Nanobody variants against an Edaphobacter SnoaL-like protein

Target, the SnoaL-like protein from Edaphobacter: MLTNLLIIPTVKAAVEALQNVDRDAWNRLFTPKAVLYDDGSPRDLKRFTQESFGRERFICIDRVANNGFYIEGDFRSDESGTFRAYFNFELNDSGRIVRLDIGKVEDVA

Starting nanobody, numbered sequentially rather than by an antibody scheme: EVQLVESGGGLVQPGGSLRLSCTTSTSLLKLYFMGWYRQAPGKQRELVASIINKSLTGYADSMKGRFTISRDNARNTVFLEMNNLTTEDTAVYYCNALRRSRGRPREQYWGQGTQVTVSS

The predicted pose of the binder on its target:
Amino acid sequence: MLTNLLIIPTVKAAVEALQNVDRDAWNRLFTPKAVLYDDGSPRDLKRFTQESFGRERFICIDRVANNGFYIEGDFRSDESGTFRAYFNFELNDSGRIVRLDIGKVEDVA
Amino acid sequence: EVQLVESGGGLVQPGGSLRLSCTTSTSLLKLYFMGWYRQAPGKQRELVASIINKSLTGYADSMKGRFTISRDNARNTVFLEMNNLTTEDTAVYYCNALRRSRGRPREQYWGQGTQVTVSS
């Protein structure tokens, strides 16, 4: 199962929404003021959702860190092919996402 | 500095139950995340149960239905109730916490662990 390493319910739901192209489920997980960072640079969350859903997805998730809030795996983009990606989630007190950091995991060699 | 002290470990027969406690030196209201990890000999430490704030709980799939995490704010204590234990549950169990913070990074704290041994 793609999400079998995911213990934090909100993180699991977010990945499931992305994989199933369920924009409504995804949007419900974020606070209205949630921010997205892509390789450390601010990115518009609404535009990310419009551009990525149905076009990008995890192929596997095989590393989890940061108390379950950081996930890493092979990620496939229709435009860019397959690369190693991370998602790192920050939740508020009610378990909704206030910040998501995404990006590529660089190979050294 | 937040100190975490685990208790409630011990020797139990297969099918038995234990309740672990983790008492904190600060109000639980100042803590964002509380989790129980375990580490069996020769294995990596694994998160088995988590609670964010009062009610957002998560469990590793193999623990679902057997383990329950809960908190008592008045006693500054987080519990792990473990039922239907098997020898596969033998490990040192660690309490972990992240301090609630408006800045970053969030401070992380660990207890010293409590041994759980499931043996006939």
């Amino acid at each position: 199962m793609l999400t079998n390493l995911l213990i934090i319910p909100t993180v699991k739901a977010a990945v499931e929404a992305l994989q199933n192209v369920d924009r409504d489920a995804w949007n419900r997980l974020f606070t209205p003021k949630a921010v997205l960072y892509d390789d450390g640079s601010p990115r518009d969350l609404k535009r990310f959702t419009q551009e990525s859903f149905g076009r990008e997805r995890f192929i596997c998730i095989d590393r989890v860190a940061n108390n379950g809030f950081y996930i890493e795996g092979d990620f496939r983009s229709d435009e860019s092919g397959t690369f190693r990606a991370y998602f790192n989630f920050e939740l508020n007190d009610s378990g909704r996402i206030v910040r998501l950091d995404i990006g590529k995991v660089e190979d050294v060699a | 500095e937040v100190q975490l002290v685990e208790s409630g470990g011990g020797l139990v027969q297969p099918g038995g139950s234990l309740r672990l406690s983790c008492t904190t030196s600060t109000s639980l209201l100042k803590l964002y995340f509380m989790g129980w990890y375990r580490q069996a000999p020769g294995k990596q430490r694994e998160l088995v149960a988590s609670i964010i704030n009062k009610s957002l709980t998560g469990y590793a799939d193999s623990m679902k239905g057997r383990f329950t995490i809960s908190r008592d704010n008045a006693r500054n204590t987080v519990f792990l109730e473990m039922n239907n234990l098997t020898t596969e549950d033998t490990a040192v169990y660690y309490c972990n916490a992240l301090r609630r913070s408006r800045g970053r990074p969030r401070e992380q704290y660990w207890g010293q662990g409590t041994q759980v041994t499931v043996s006939s």

All structures and outcomes here are computed predictions, not measurements, and real binding may differ.

1. Y32->L, in the binder's CDR1, is predicted to weaken binding relative to the starting design. The tyrosine rests against target strand residues F69 and L91 and hydrogen bonds to the L91 backbone, whereas the leucine variant cannot be placed reliably on the target. Leucine is hydrophobic but has neither ring nor hydroxyl, so the site probably depends on one or both.

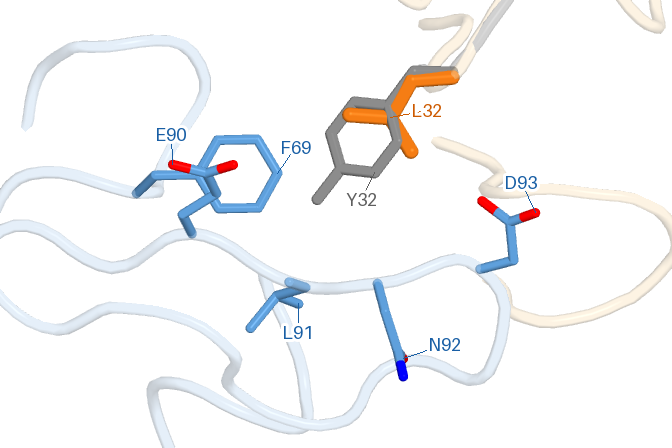
Y32->L laid onto the earlier design's pose near target F69 and L91, with the old side chain gray, the new one orange and target residues blue. These views use one predicted model apiece and draw its polar contacts as dashes; the text follows the consensus of the predictions, so the two can differ.

2. With N53->I in CDR2, predicted affinity decreases. The asparagine hydrogen bonds to the backbone of target loop residue D93, and with isoleucine the model finds no dependable binding arrangement. A branched, nonpolar side chain may be hard to accommodate beside this polar loop. The starting design remains the running best.

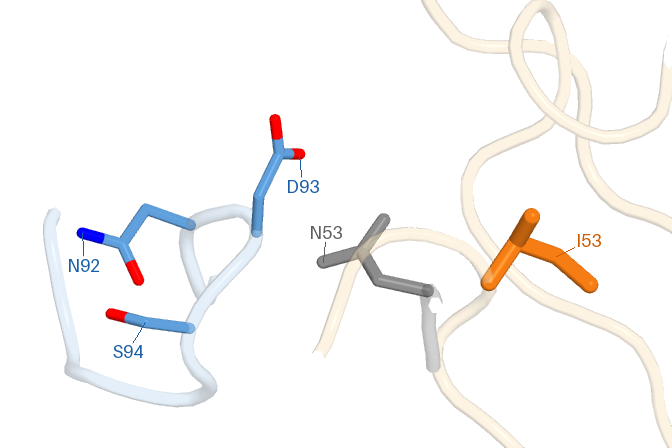
N53->I beside target N92, D93 and S94.

3. N53->G/R106->F is predicted to strengthen binding greatly and becomes the running best. Glycine gives up the hydrogen bond to target D93 and only grazes that residue. In CDR3, R106 hardly reaches target E90 and L91, while the phenylalanine lies against E90. Binder R100 also trades its salt bridge with target D93 for one with E90 and a hydrogen bond to the L91 backbone, and binder L56 gains contact with target G95. This rearrangement may underlie the gain, but neither mutation can be credited separately.

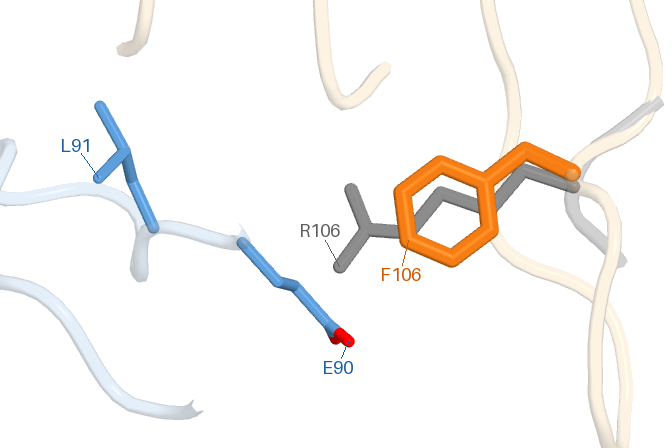
R106->F with target E90 and L91.

4. I52->H/L98->M leaves predicted affinity about the same and is not carried forward. In CDR2, histidine keeps the isoleucine's contact with target F69 and adds packing on L91 and a hydrogen bond to the N92 backbone. In CDR3, methionine meets target N66 and F69 where leucine meets N67. However, binder Y32 loses its packing on target L91, and binder L56 comes away from target P9 and G95, so gains and losses plausibly cancel.

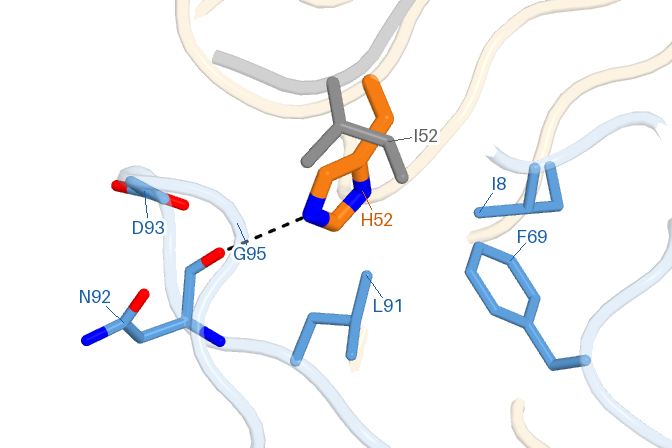
I52->H among target residues including I8, F69, L91 and N92.

5. Predicted affinity increases with I52->V, which joins the running best. Isoleucine packs against target F69 alone, while the smaller valine nestles among I8, F69 and L91. Binder K54 gains a backbone-to-backbone hydrogen bond with target D93, although binder L56 loses target G95. Trimming one carbon while staying nonpolar probably lets CDR2 seat more snugly on this hydrophobic patch.

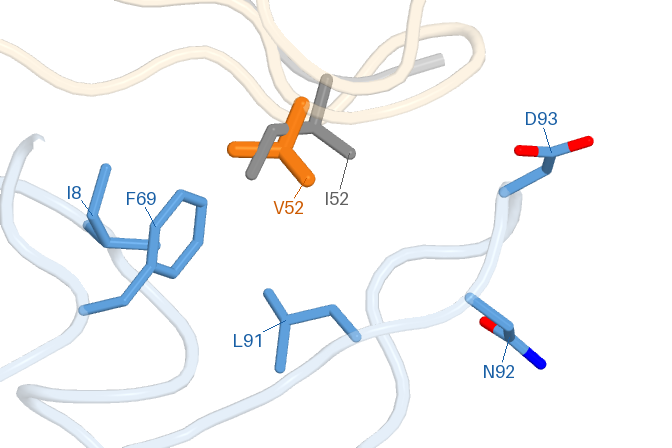
I52->V with target I8, F69, L91, N92 and D93.

6. R100->E, in CDR3, is predicted to weaken binding sharply. Arginine forms a salt bridge with target E90 and a hydrogen bond to the L91 backbone. Glutamate makes neither and brings a negative charge close to target D93. Attraction turning into repulsion on this acidic stretch is the likely cause, and the running best keeps its arginine.

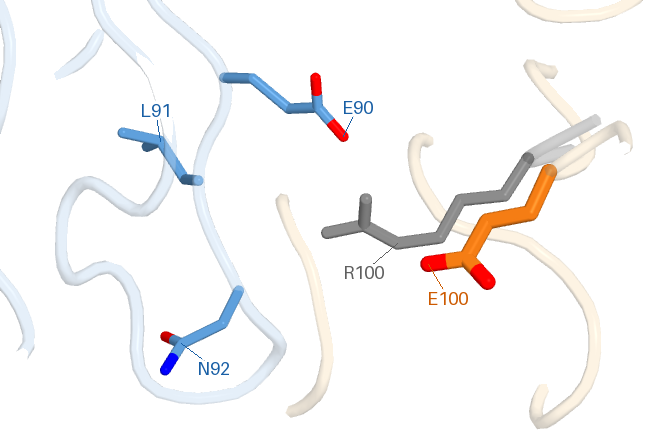
R100->E next to target E90, L91 and N92.

7. After S101->G in CDR3, predicted affinity is essentially unchanged. Neither serine nor glycine holds a consistent contact with the target, which fits a position that contributes little directly. Binder R104 picks up a salt bridge with target D101 without evident benefit, and the mutation is not retained.

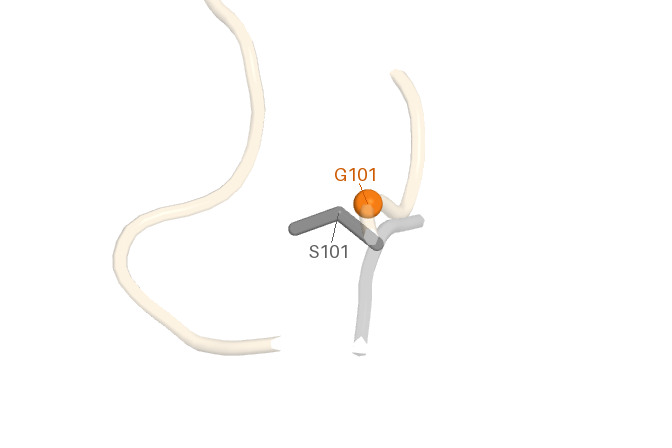
S101->G, with no target residue close enough to be drawn.

8. Y59->R/N96->L brings a large decrease in predicted affinity. Position 59 in CDR2 only brushes target I7 with either side chain. In CDR3, N96 hydrogen bonds to target loop residue N67, a bond that leucine cannot make, and it retains only a glancing contact. Binder R104 also loses its packing against target R99. Depriving target N67 of a polar partner is a plausible cost, though the variant does not separate the two mutations.

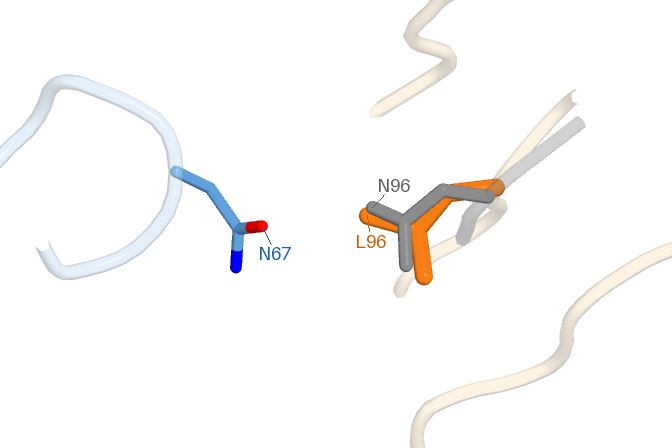
N96->L beside target N67.

9. Y32->L/V52->P is predicted to weaken binding severely. In the running best, both binder residues press against target F69 and L91, with the valine also reaching I8 and the tyrosine bonding to the L91 backbone. The variant has no trustworthy docked position. Y32->L is already unfavorable alone in the starting design, and proline may additionally distort the CDR2 backbone, but its share is unknown.

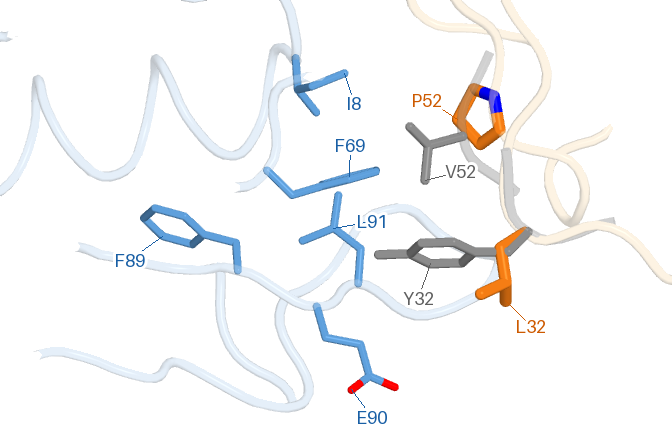
Y32->L/V52->P laid onto the earlier design's pose, near target I8, F69 and L91.

10. Predicted affinity decreases steeply with G58->R/Y59->R in CDR2. The glycine lightly touches target I7 and P9, and the tyrosine skims I7. With two arginines, the model cannot settle on a placement for the binder. Long, charged side chains may fit poorly beside this nonpolar part of the target, particularly where glycine takes up so little room, but the faint original contacts do not establish a cause.

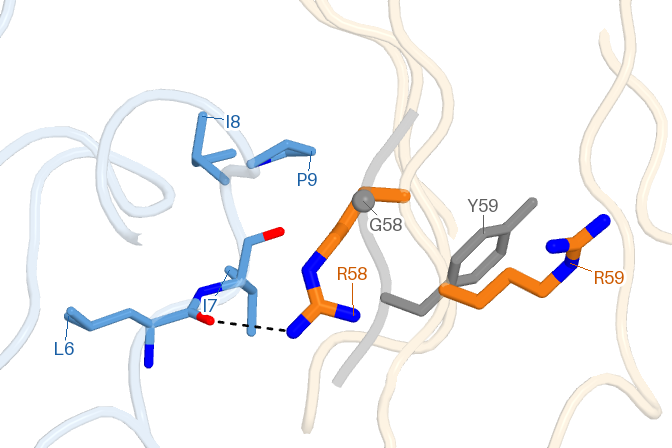
G58->R/Y59->R alongside target L6, I7, I8 and P9.

11. F33->S/Y59->V is predicted to weaken binding substantially. In CDR1, F33 covers target N67 and F69, whereas serine offers only a hydrogen bond to N67. Binder position 59 stays at the fringe of target I7. Binder Y32 gains contact with target E90, and binder Y37 gains packing and a backbone hydrogen bond at target N67. Meanwhile, binder Y32 and V52 both stop packing on target L91, and V52 also loses target I8. The new contacts apparently cannot replace the lost hydrophobic packing, although neither mutation is tested alone.

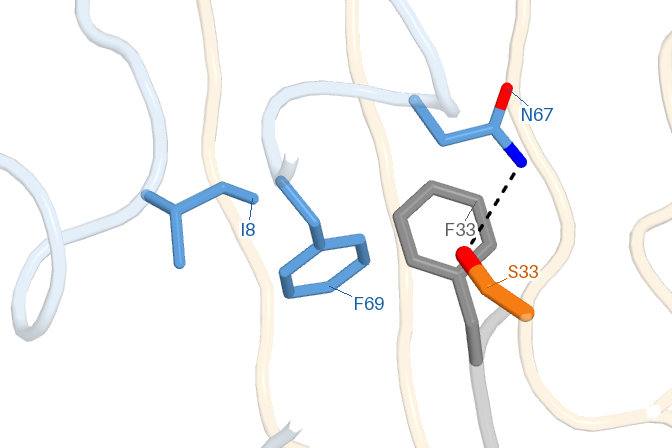
F33->S with target I8, N67 and F69.

12. With Y32->I/K54->D, predicted affinity decreases greatly. Isoleucine keeps contact with target F69 but loses the tyrosine's packing and hydrogen bond at L91. In CDR2, the backbone bond from K54 to target D93 disappears, and the aspartate just grazes target S94. The whole binder shifts: its F33 leaves target N67 and F69 for I8, its Y37 loses the hydrogen bond to target N67, and its S50 meets target P9 and the I7 backbone. Both the missing ring and an added negative charge near the target's acidic loop could contribute.

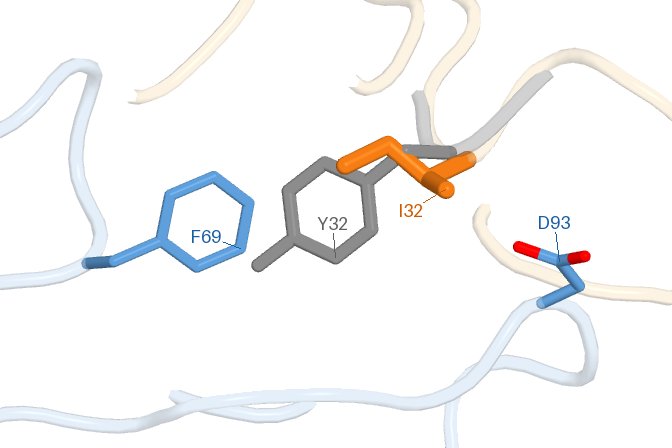
Y32->I near target F69 and D93, with the old binder laid onto the new pose.

13. S55->D makes no appreciable difference to predicted affinity. This CDR2 position has no lasting target contact as either serine or aspartate, which probably explains why the extra charge is tolerated. The running best is still variant 5.

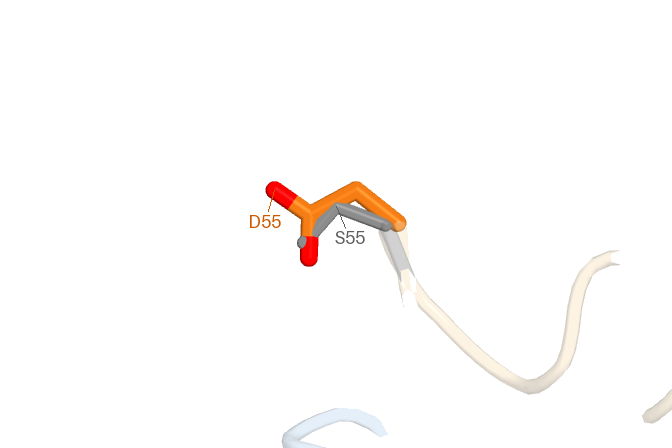
S55->D, with no target residue near enough to show.

14. S55->D/T57->I is predicted to strengthen binding, and both CDR2 mutations enter the running best. The aspartate again has no stable contact, and binder position 57 only skims target P9, whether threonine or isoleucine. Since S55->D alone is neutral, the gain appears to need T57->I, by itself or together with the aspartate. The contacts do not explain the improvement.

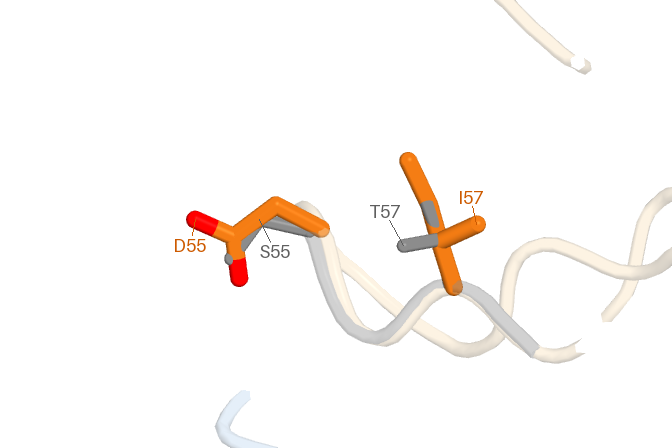
S55->D/T57->I, with no target residue within drawing range.

15. G53->I/R104->N causes a large decrease in predicted affinity. Isoleucine adds packing on target N92 and D93 where glycine makes scant contact, but binder V52 loses target L91, and binder K54 loses its backbone bond to target D93. In CDR3, R104 forms a salt bridge with target E90 and lies against target R99 despite their like charges, while asparagine holds no contact. Bulk at position 53 may displace its neighbors, consistent with variant 2, and the lost salt bridge may add to the cost.

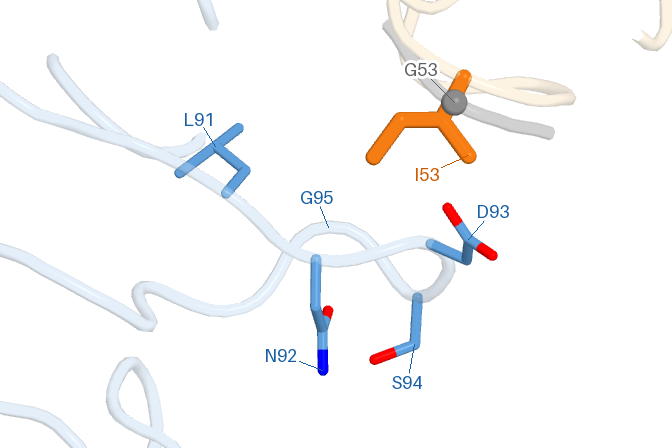
G53->I beside the target segment from L91 to G95.

16. F33->V alone is predicted to weaken binding drastically. The phenylalanine spans target N67 and F69, and with valine no reliable complex emerges. Being hydrophobic is evidently not enough at this CDR1 position, which likely calls for the reach and flat face of the ring.

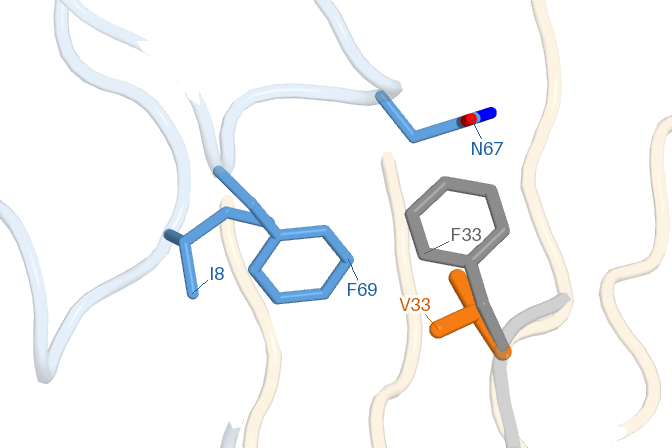
F33->V laid onto the earlier design's pose, with target I8, N67 and F69.

17. Predicted affinity decreases sharply for Y32->L/R104->G. Leucine has only marginal contact with target L91, N92 and D93, in place of the tyrosine's packing and hydrogen bond. Glycine loses the arginine's contacts with target E90 and R99. Binder R100 also returns to target D93, abandoning E90 and the L91 backbone. Target E90 is thus left without either arginine partner, which probably compounds the loss of the tyrosine.

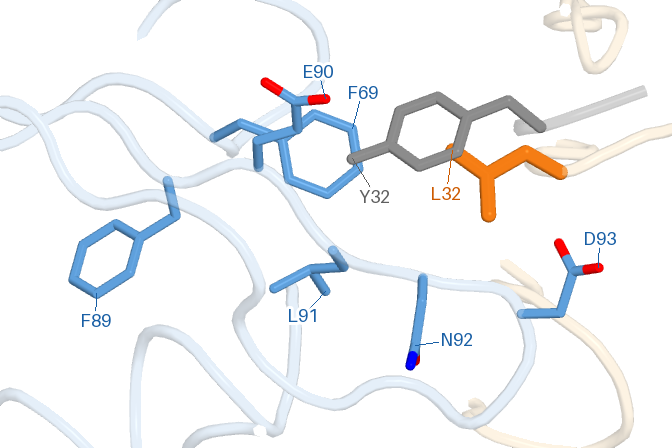
Y32->L among target residues including F69, L91, N92 and D93.

18. Y32->F/F33->H is predicted to weaken binding greatly. The original CDR1 pair covers target N67, F69 and L91, but the variant cannot be docked with confidence even though both positions keep a ring. Phenylalanine lacks the tyrosine's hydroxyl, a possible partner for the target L91 backbone, and histidine is smaller and more polar than the phenylalanine it replaces. Either change, or both, could be responsible.

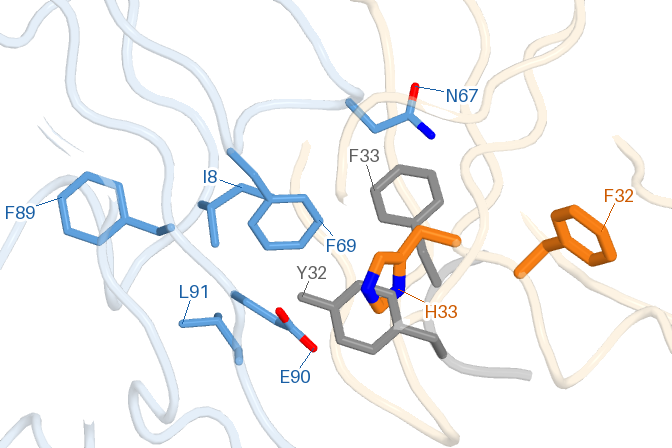
Y32->F/F33->H with target residues including I8, N67, F69 and L91.

19. With L56->A/L98->V, predicted affinity decreases, and the running best stands. In CDR2, alanine loses the leucine's contact with target helix residue P9. In CDR3, valine scarcely reaches target N67, which the leucine packs against. Binder Q108 gains a hydrogen bond to target N67, but this seems too little to offset shortening both side chains.

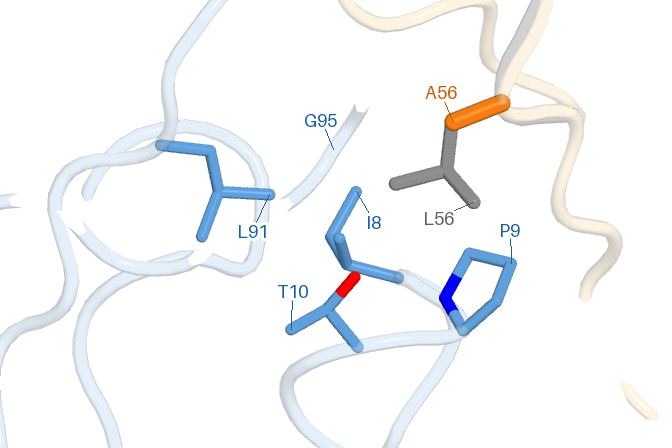
L56->A near target I8, P9, T10, L91 and G95.

The best design overall is variant 14, which carries I52->V/N53->G/S55->D/T57->I/R106->F. Its predicted affinity is far higher than that of the starting design, and its interface is modelled with confidence.

Final sequence: EVQLVESGGGLVQPGGSLRLSCTTSTSLLKLYFMGWYRQAPGKQRELVASIVGKDLIGYADSMKGRFTISRDNARNTVFLEMNNLTTEDTAVYYCNALRRSRGRPFEQYWGQGTQVTVSS

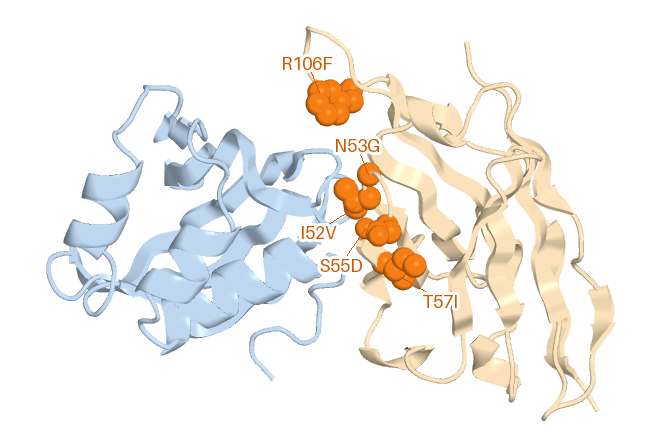
The whole final complex, with the target pale blue, the binder pale orange and side chains that differ from the start as orange spheres.

The predictions favor a binder that covers target F69 and L91 with closely fitting aromatic and nonpolar side chains. On the binder, that means tyrosine at 32, which both packs and hydrogen bonds, phenylalanine at 33, and a compact valine at 52 that also reaches target I8. Beside the target's D93 loop, they favor glycine at binder position 53 and a backbone hydrogen bond from binder K54.

Target E90 appears best served by positive charge from binder R100 and R104, with binder F106 packed against it. Target N67 takes hydrogen bonds from binder Y37 and N96 and packing from binder L98. Nonpolar contacts complete the interface, with binder L56 on target P9 and framework residues L47 and A60 on target I7. Isoleucine at binder position 57 is favored alongside D55 for no clear structural reason, while binder positions 55 and 101 tolerate the substitutions tried.

The clearest things to avoid in the binder are aliphatic replacements for the CDR1 rings, isoleucine at 53 and a negative charge at 100. Paired mutations also argue, less directly, against removing R104 or N96, shortening L56 and L98, or placing arginines at 58 and 59. A new contact is not expected to help binding when it comes at the expense of the existing fit around target F69 and L91.